Design review of a minibinder against uteroglobin

The target is uteroglobin from Pecora: MKLTIAFALVTLTLFCRPASTEVCPSLLYALGNLLIGTPSSYEAALEPFSPDEDMKEATRQLKELIDTLSPKAKDSVLQLMGKIVQSPECA

The starting binder has 68 residues: PSVAEMRRFFRSARREFELRFPDAYEDLRVRRLISIGEDYHRRFPGTAAGELLRISGYLTAYVIAAQN

Co-folded model of the target and the binder:
């Protein structure tokens, strides 16, 4: 059956991901919400990281600051994130 | 979330920041933001939360550097 070959390819892709593959989706989602999310959506994105009260306070301060920064600068950082997830070192 | 994957992302992000903004550490805001993330990471080594906060500090500092 050709489905066995498809499962093998998917398995190899997951284990032998090239440098162009993405890092953990939870990480990318949290960082995206830091840059362009609302304060509440960012706090929700932190749940997979099991934040304690110190982390919540630190991230709240970071979010307040980054929300005052220019959209052009945030776009530059988003482009950097794309470059980083495609980097061989990220593999 | 995988700590190893997050650590690899951090090393790539730090390298890109240092390549693009070699003088960024002269800015007190940049140093302070990086310190917030590094201090939390130092308190909770080997945790996904620690890695995330370290990465978040660098990305926020990157936004400030890109704005300047």

The site is largely helical and hydrophobic. The binder's third helix lies along target residues including Leu27, Leu31, Phe49, Met55 and Val77. Its first helix reaches target Lys83, Ile84 and Glu89, and its second meets target Asp52 and Asp54. All structures and changes in binding here are computed, not measured. Each mutant is built on the best design so far, called the template.

Once F44H and L52Y are introduced, the predicted interaction strengthens. In the third helix, Tyr52 keeps leucine's contacts with target Ala30, Phe49 and Met55 and adds Leu27, Leu31 and Leu46. In the preceding loop, His44 hydrogen-bonds to target Asp54, where phenylalanine only grazed Asp52. Either edit could be responsible, and both enter the template.

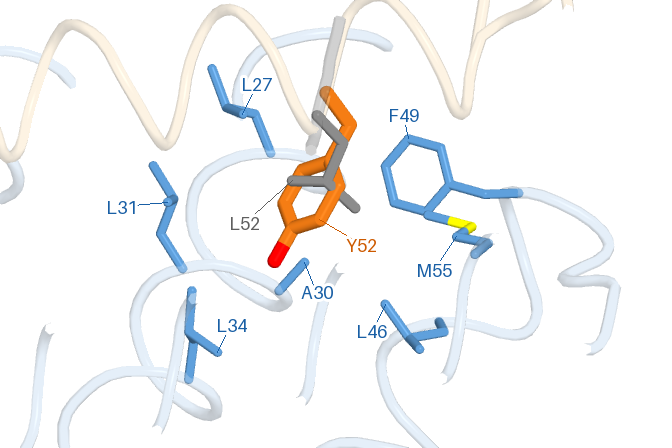
L52Y, with the old side chain in gray, the new in orange, and target residues including Leu27, Phe49 and Met55 in blue. Only one of the repeated predictions is pictured each time, with dashes for its possible hydrogen bonds; some don't hold up in repeat predictions, and the text doesn't count them.

Following Y52F and Q67D, predicted binding is about the same, so the template stays. Phe52 covers the same hydrophobic patch and also touches target Tyr42. Near the binder's C-terminus, Asp67 keeps the contact with target Ala73 and adds a hydrogen bond to Ser70. The ring at binder position 52 appears to matter more than its hydroxyl.

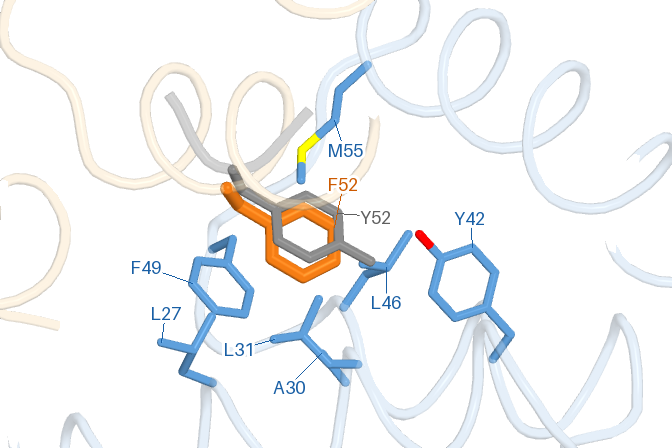
Y52F beside target Leu31, Tyr42, Phe49 and Met55.

Mutant S56A shows enhanced binding in the prediction and becomes the template. This third-helix position sits lightly against target Leu31 and Leu62, and alanine also brushes Leu34. The contacts hardly change, but a methyl group plausibly suits these leucines better than a hydroxyl that needs a polar partner.

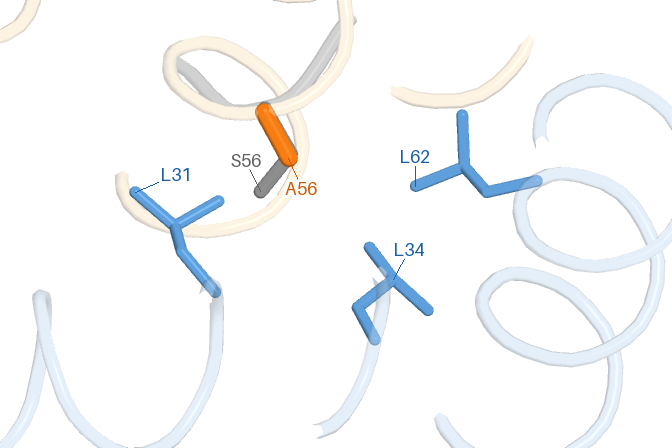
S56A near target Leu31, Leu34 and Leu62.

For the A56M and L59A mutant, predicted affinity falls relative to the template. Met56 presses against target Leu31, which binder Tyr52 no longer contacts, while Ala59 gives up leucine's packing with target Leu80 and Ile84. Crowding at one position, a gap at the other, or both could explain the loss.

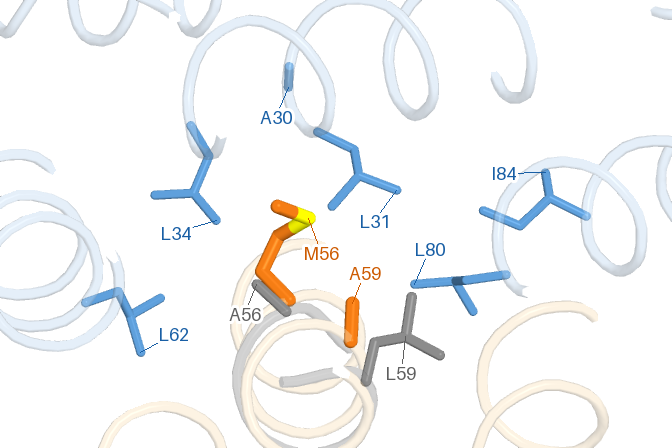
A56M and L59A with target Leu31, Leu62, Leu80 and Ile84.

Following S12L and V63A, the binder is predicted to bind more strongly, and both edits are kept. In the first helix, Ser12 scarcely reached target Glu89, whereas leucine rests against it and Ile84. Binder Arg8 also gains a hydrogen bond to the backbone of target Glu89. Ala63, in the third helix, retains target Ala73 but loses Val77. The added leucine packing is a likely contributor, though it is not tested alone.

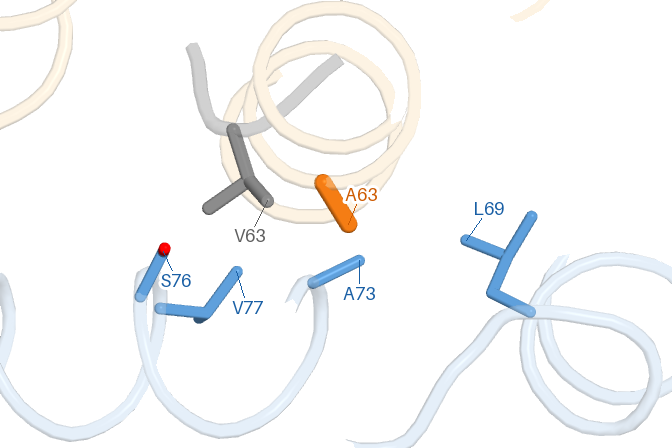
V63A beside target Leu69, Ala73 and Val77.

With R20L and R43N, the binder underperforms the template in the prediction. Binder Arg20 and Arg43 had only glancing contact with target Ser76 and Asp54, respectively, and neither replacement holds a steady contact. Binder Arg8 also lets go of target Glu89. Removing two positive charges may matter, but the direct contacts explain little.

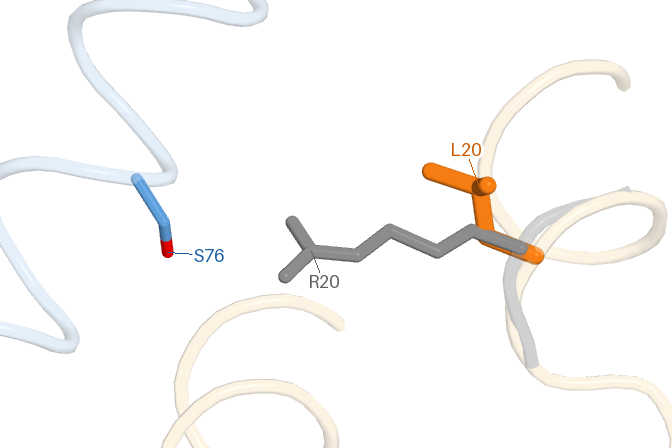
R20L near target Ser76.

Once R8E and Y52V are introduced, the modelled interaction weakens sharply. Val52 reaches only target Phe49 and Met55, losing the rest of the patch and the hydrogen bond that tyrosine makes to target Tyr42 in this template. Glu8 loses arginine's bond to the backbone of target Glu89 and puts a like charge nearby. Both edits may contribute.

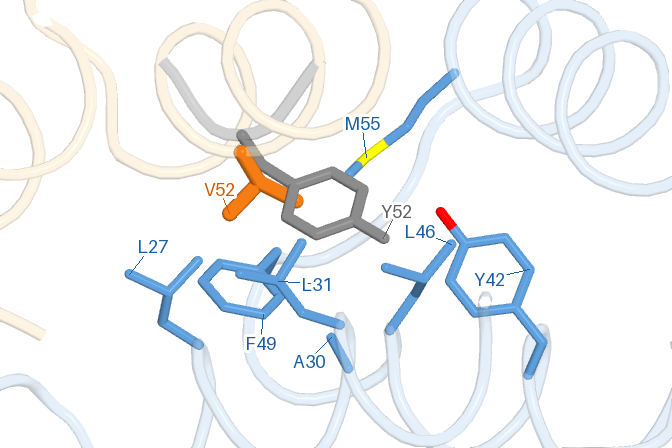
Y52V facing target Leu27, Tyr42, Phe49 and Met55.

Following R8K and Y52H, predicted binding is essentially unaltered, and neither edit is kept. His52 preserves most of tyrosine's packing and the hydrogen bond to target Tyr42, again suggesting that a flat ring suits this patch. Lys8 loses the backbone bond to target Glu89, so that bond seems dispensable here, although a new salt bridge from binder Arg15 to the same glutamate may compensate.

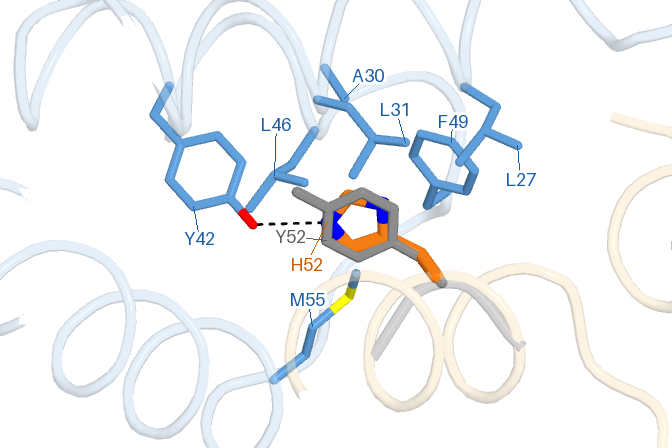
Y52H among target Ala30, Tyr42, Leu46 and Phe49.

The mutant carrying F9M and R20D shows diminished predicted binding. In the first helix, Phe9 spans target Leu27, Leu28, Leu31, Met81 and Ile84. Methionine keeps only Leu27 of these and turns toward target Glu89 and Cys90. Asp20 gains a salt bridge with target Lys83, so the lost aromatic packing is the likelier cause, though the edits are not separated.

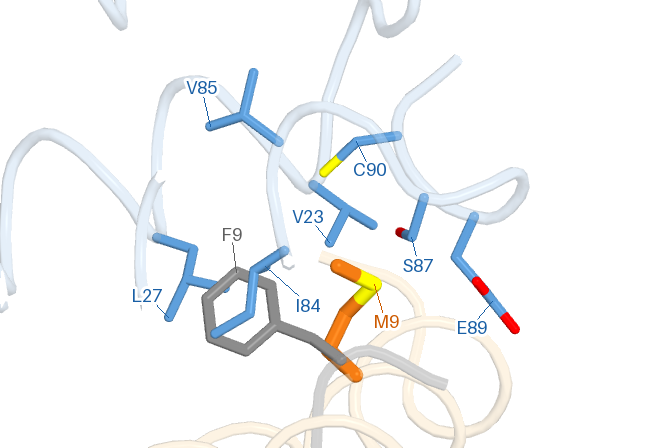
F9M with target Leu27, Ile84, Glu89 and Cys90.

For the Q67F mutant, computed affinity falls below the template's. Gln67 lies against target Leu69 and hydrogen-bonds to Ser70, including its backbone. Phenylalanine cannot make those bonds and settles on target Lys72 and Ala73, while binder Tyr62 and Ile64 lose contact with target Val77 and Leu69, respectively. The bulky ring may disturb how this end of the helix sits.

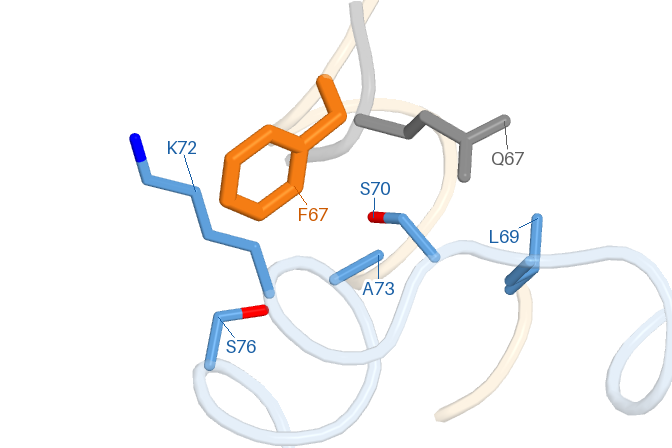
Q67F beside target Leu69, Ser70, Lys72 and Ala73.

Following A63V and I64V, the binder is expected to bind about as strongly as before, and the template stands. Val63 extends from target Ala73 to Ile66, Leu69, Lys74 and Val77, while the shorter Val64 draws back from target Leu65 and Leu69. The gain and loss may cancel, or both positions may tolerate modest changes in size.

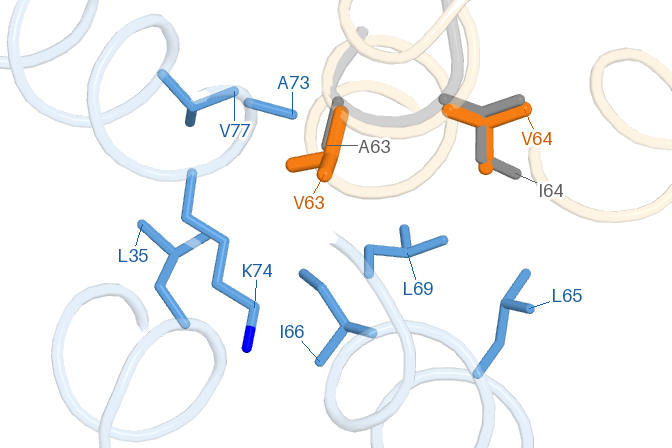
A63V and I64V against target Leu65, Leu69, Ala73 and Val77.

With Q67L, the binder performs like the template in the prediction, and glutamine stays. Leucine touches target Ala73 and gives up the hydrogen bonds to Ser70. Those bonds therefore seem inessential, which points to size or shape as phenylalanine's problem at this position.

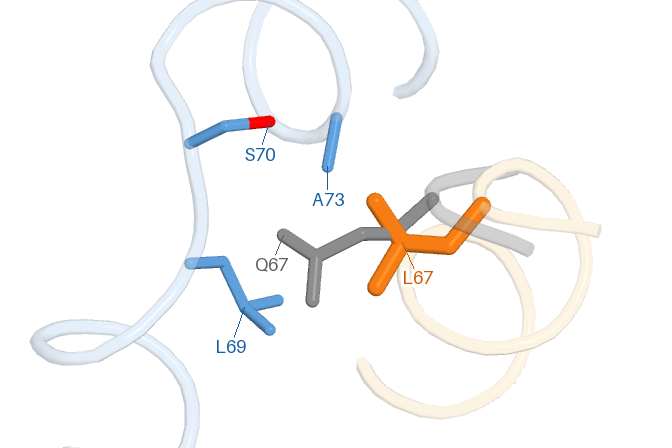
Q67L near target Leu69, Ser70 and Ala73.

Once L12W is introduced, the predicted interaction weakens. Tryptophan keeps leucine's contacts with target Ile84 and Glu89 and adds Ser87, but binder Phe9 and Glu16 lose their packing with target Met81 and Lys83, respectively. The larger ring may gain its contact at the expense of its neighbours along the first helix.

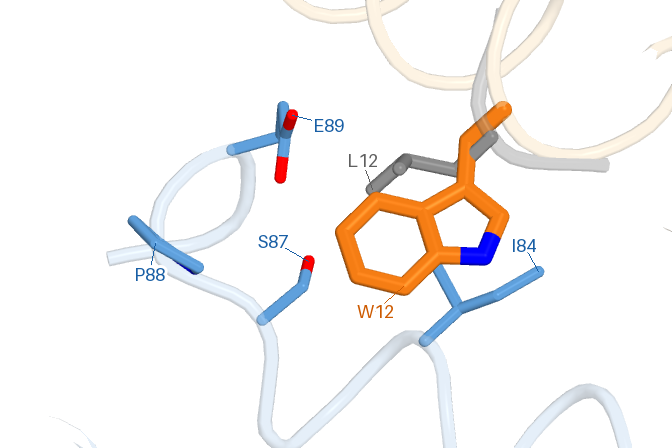
L12W beside target Ile84, Ser87, Pro88 and Glu89.

Following Y52I, predicted binding is greatly reduced. Isoleucine holds target Leu27 and Phe49 but loses Ala30, Leu31, Tyr42, Leu46 and Met55. This single edit isolates binder position 52 and suggests that hydrophobicity alone is insufficient there: a shorter, branched side chain does not cover the surface that a ring does.

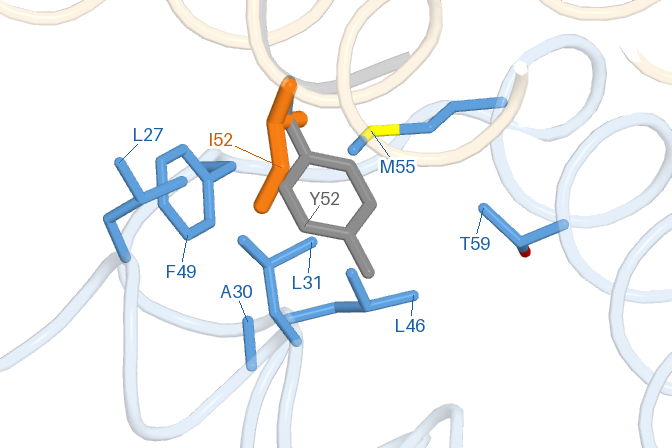
Y52I facing target Leu27, Leu31, Phe49 and Met55.

Mutant Y40V roughly preserves predicted binding and is not carried forward. In the second helix, Tyr40 hydrogen-bonds to target Asp52 and lies against Asp54 and Met55, while valine only skims the surface. Binder Arg43 and His44 pick up polar contacts with target Asp54, which may offset the loss.

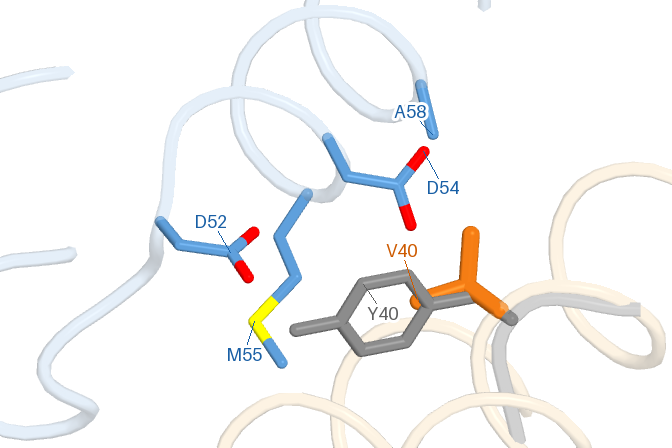
Y40V near target Asp52, Asp54, Met55 and Ala58.

For the I55F mutant, predicted affinity drops relative to the template. From the third helix, Phe55 keeps isoleucine's contacts with target Leu27 and Leu31 and reaches Met81 and Ile84. Binder Phe9 meanwhile loses target Leu28, Leu31 and Met81, suggesting that the two rings compete for the same space.

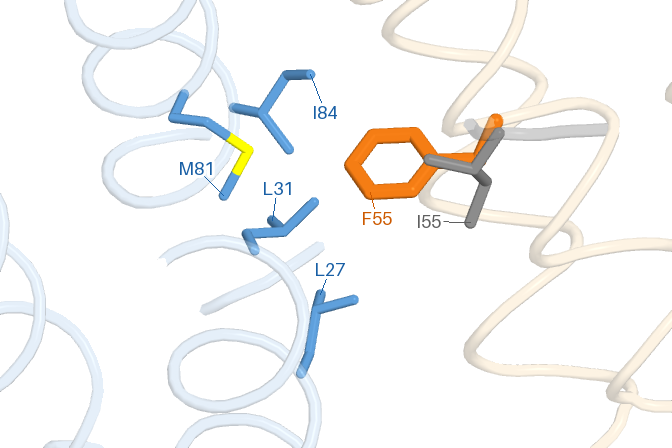
I55F among target Leu27, Leu31, Met81 and Ile84.

Following A56W, the binder is predicted to bind far more weakly. Where alanine made only light contact, tryptophan pushes against target Leu31, Leu34, Leu35 and Ile66. Binder Phe9 loses target Leu28, and binder Tyr40 loses target Asp52. Together with the weaker Met56 mutant, this suggests too little room for a large side chain.

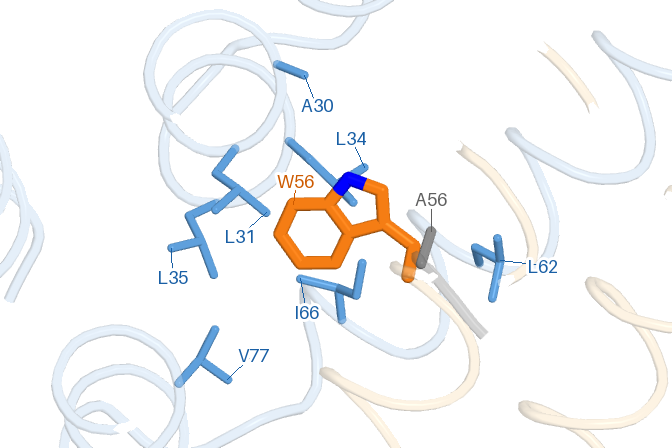
A56W against target Leu31, Leu34, Leu35 and Ile66.

With L33A and L59M, the binder outperforms the template in the prediction, and both edits are kept. Ala33, in the second helix, largely withdraws from target Leu62 and Leu65. Met59 keeps target Leu31 and Val77 and exchanges Met81 for Leu80. Binder Arg15 gains a salt bridge to target Glu89, and binder Arg43 and His44 engage target Asp54. A smaller residue and a more flexible one may let the helices settle better, but their effects cannot be separated.

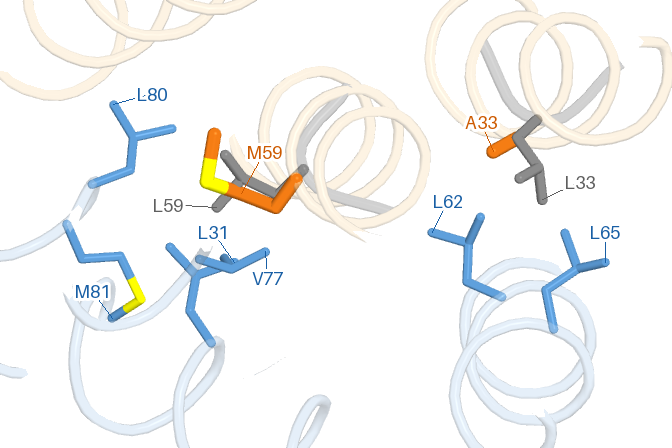
L59M and L33A with target Leu31, Leu62, Leu65, Val77 and Leu80.

The best design overall carries S12L, L33A, F44H, L52Y, S56A, L59M and V63A. It is predicted to bind far better than the start, with a confidently modelled interface. Its sequence is: PSVAEMRRFFRLARREFELRFPDAYEDLRVRRAISIGEDYHRRHPGTAAGEYLRIAGYMTAYAIAAQN

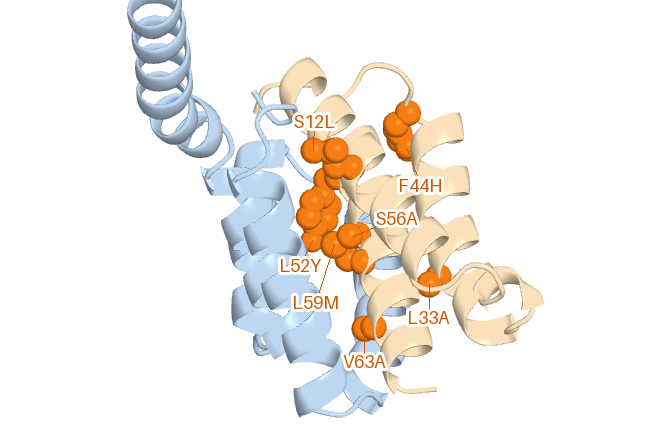
The whole final complex, with the target in pale blue, the binder in pale orange and the side chains that differ from the start as orange spheres.

The predictions favor a binder that covers the target's hydrophobic surface without overfilling it. The clearest preferences are an aromatic ring at binder position 52, where tyrosine, phenylalanine and histidine all appear to serve, and a small nonpolar residue, alanine, at 56. Around them, the favored binder has Phe9, Leu12, Ile55 and Met59, though the evidence for positions 9 and 59 comes only from paired edits. At the rim, binder Arg15, Glu16 and Arg43 pair with the opposite charges of target Glu89, Lys83 and Asp54, and binder His44 adds a hydrogen bond, but several of these contacts also appear in weaker mutants. Binder positions 40, 63 and 64 seem more forgiving.

The predictions argue most strongly against valine or isoleucine at binder position 52 and tryptophan at 56. They also disfavor tryptophan at 12 and phenylalanine at 55 or 67, where a larger ring makes new contacts while its neighbours lose theirs.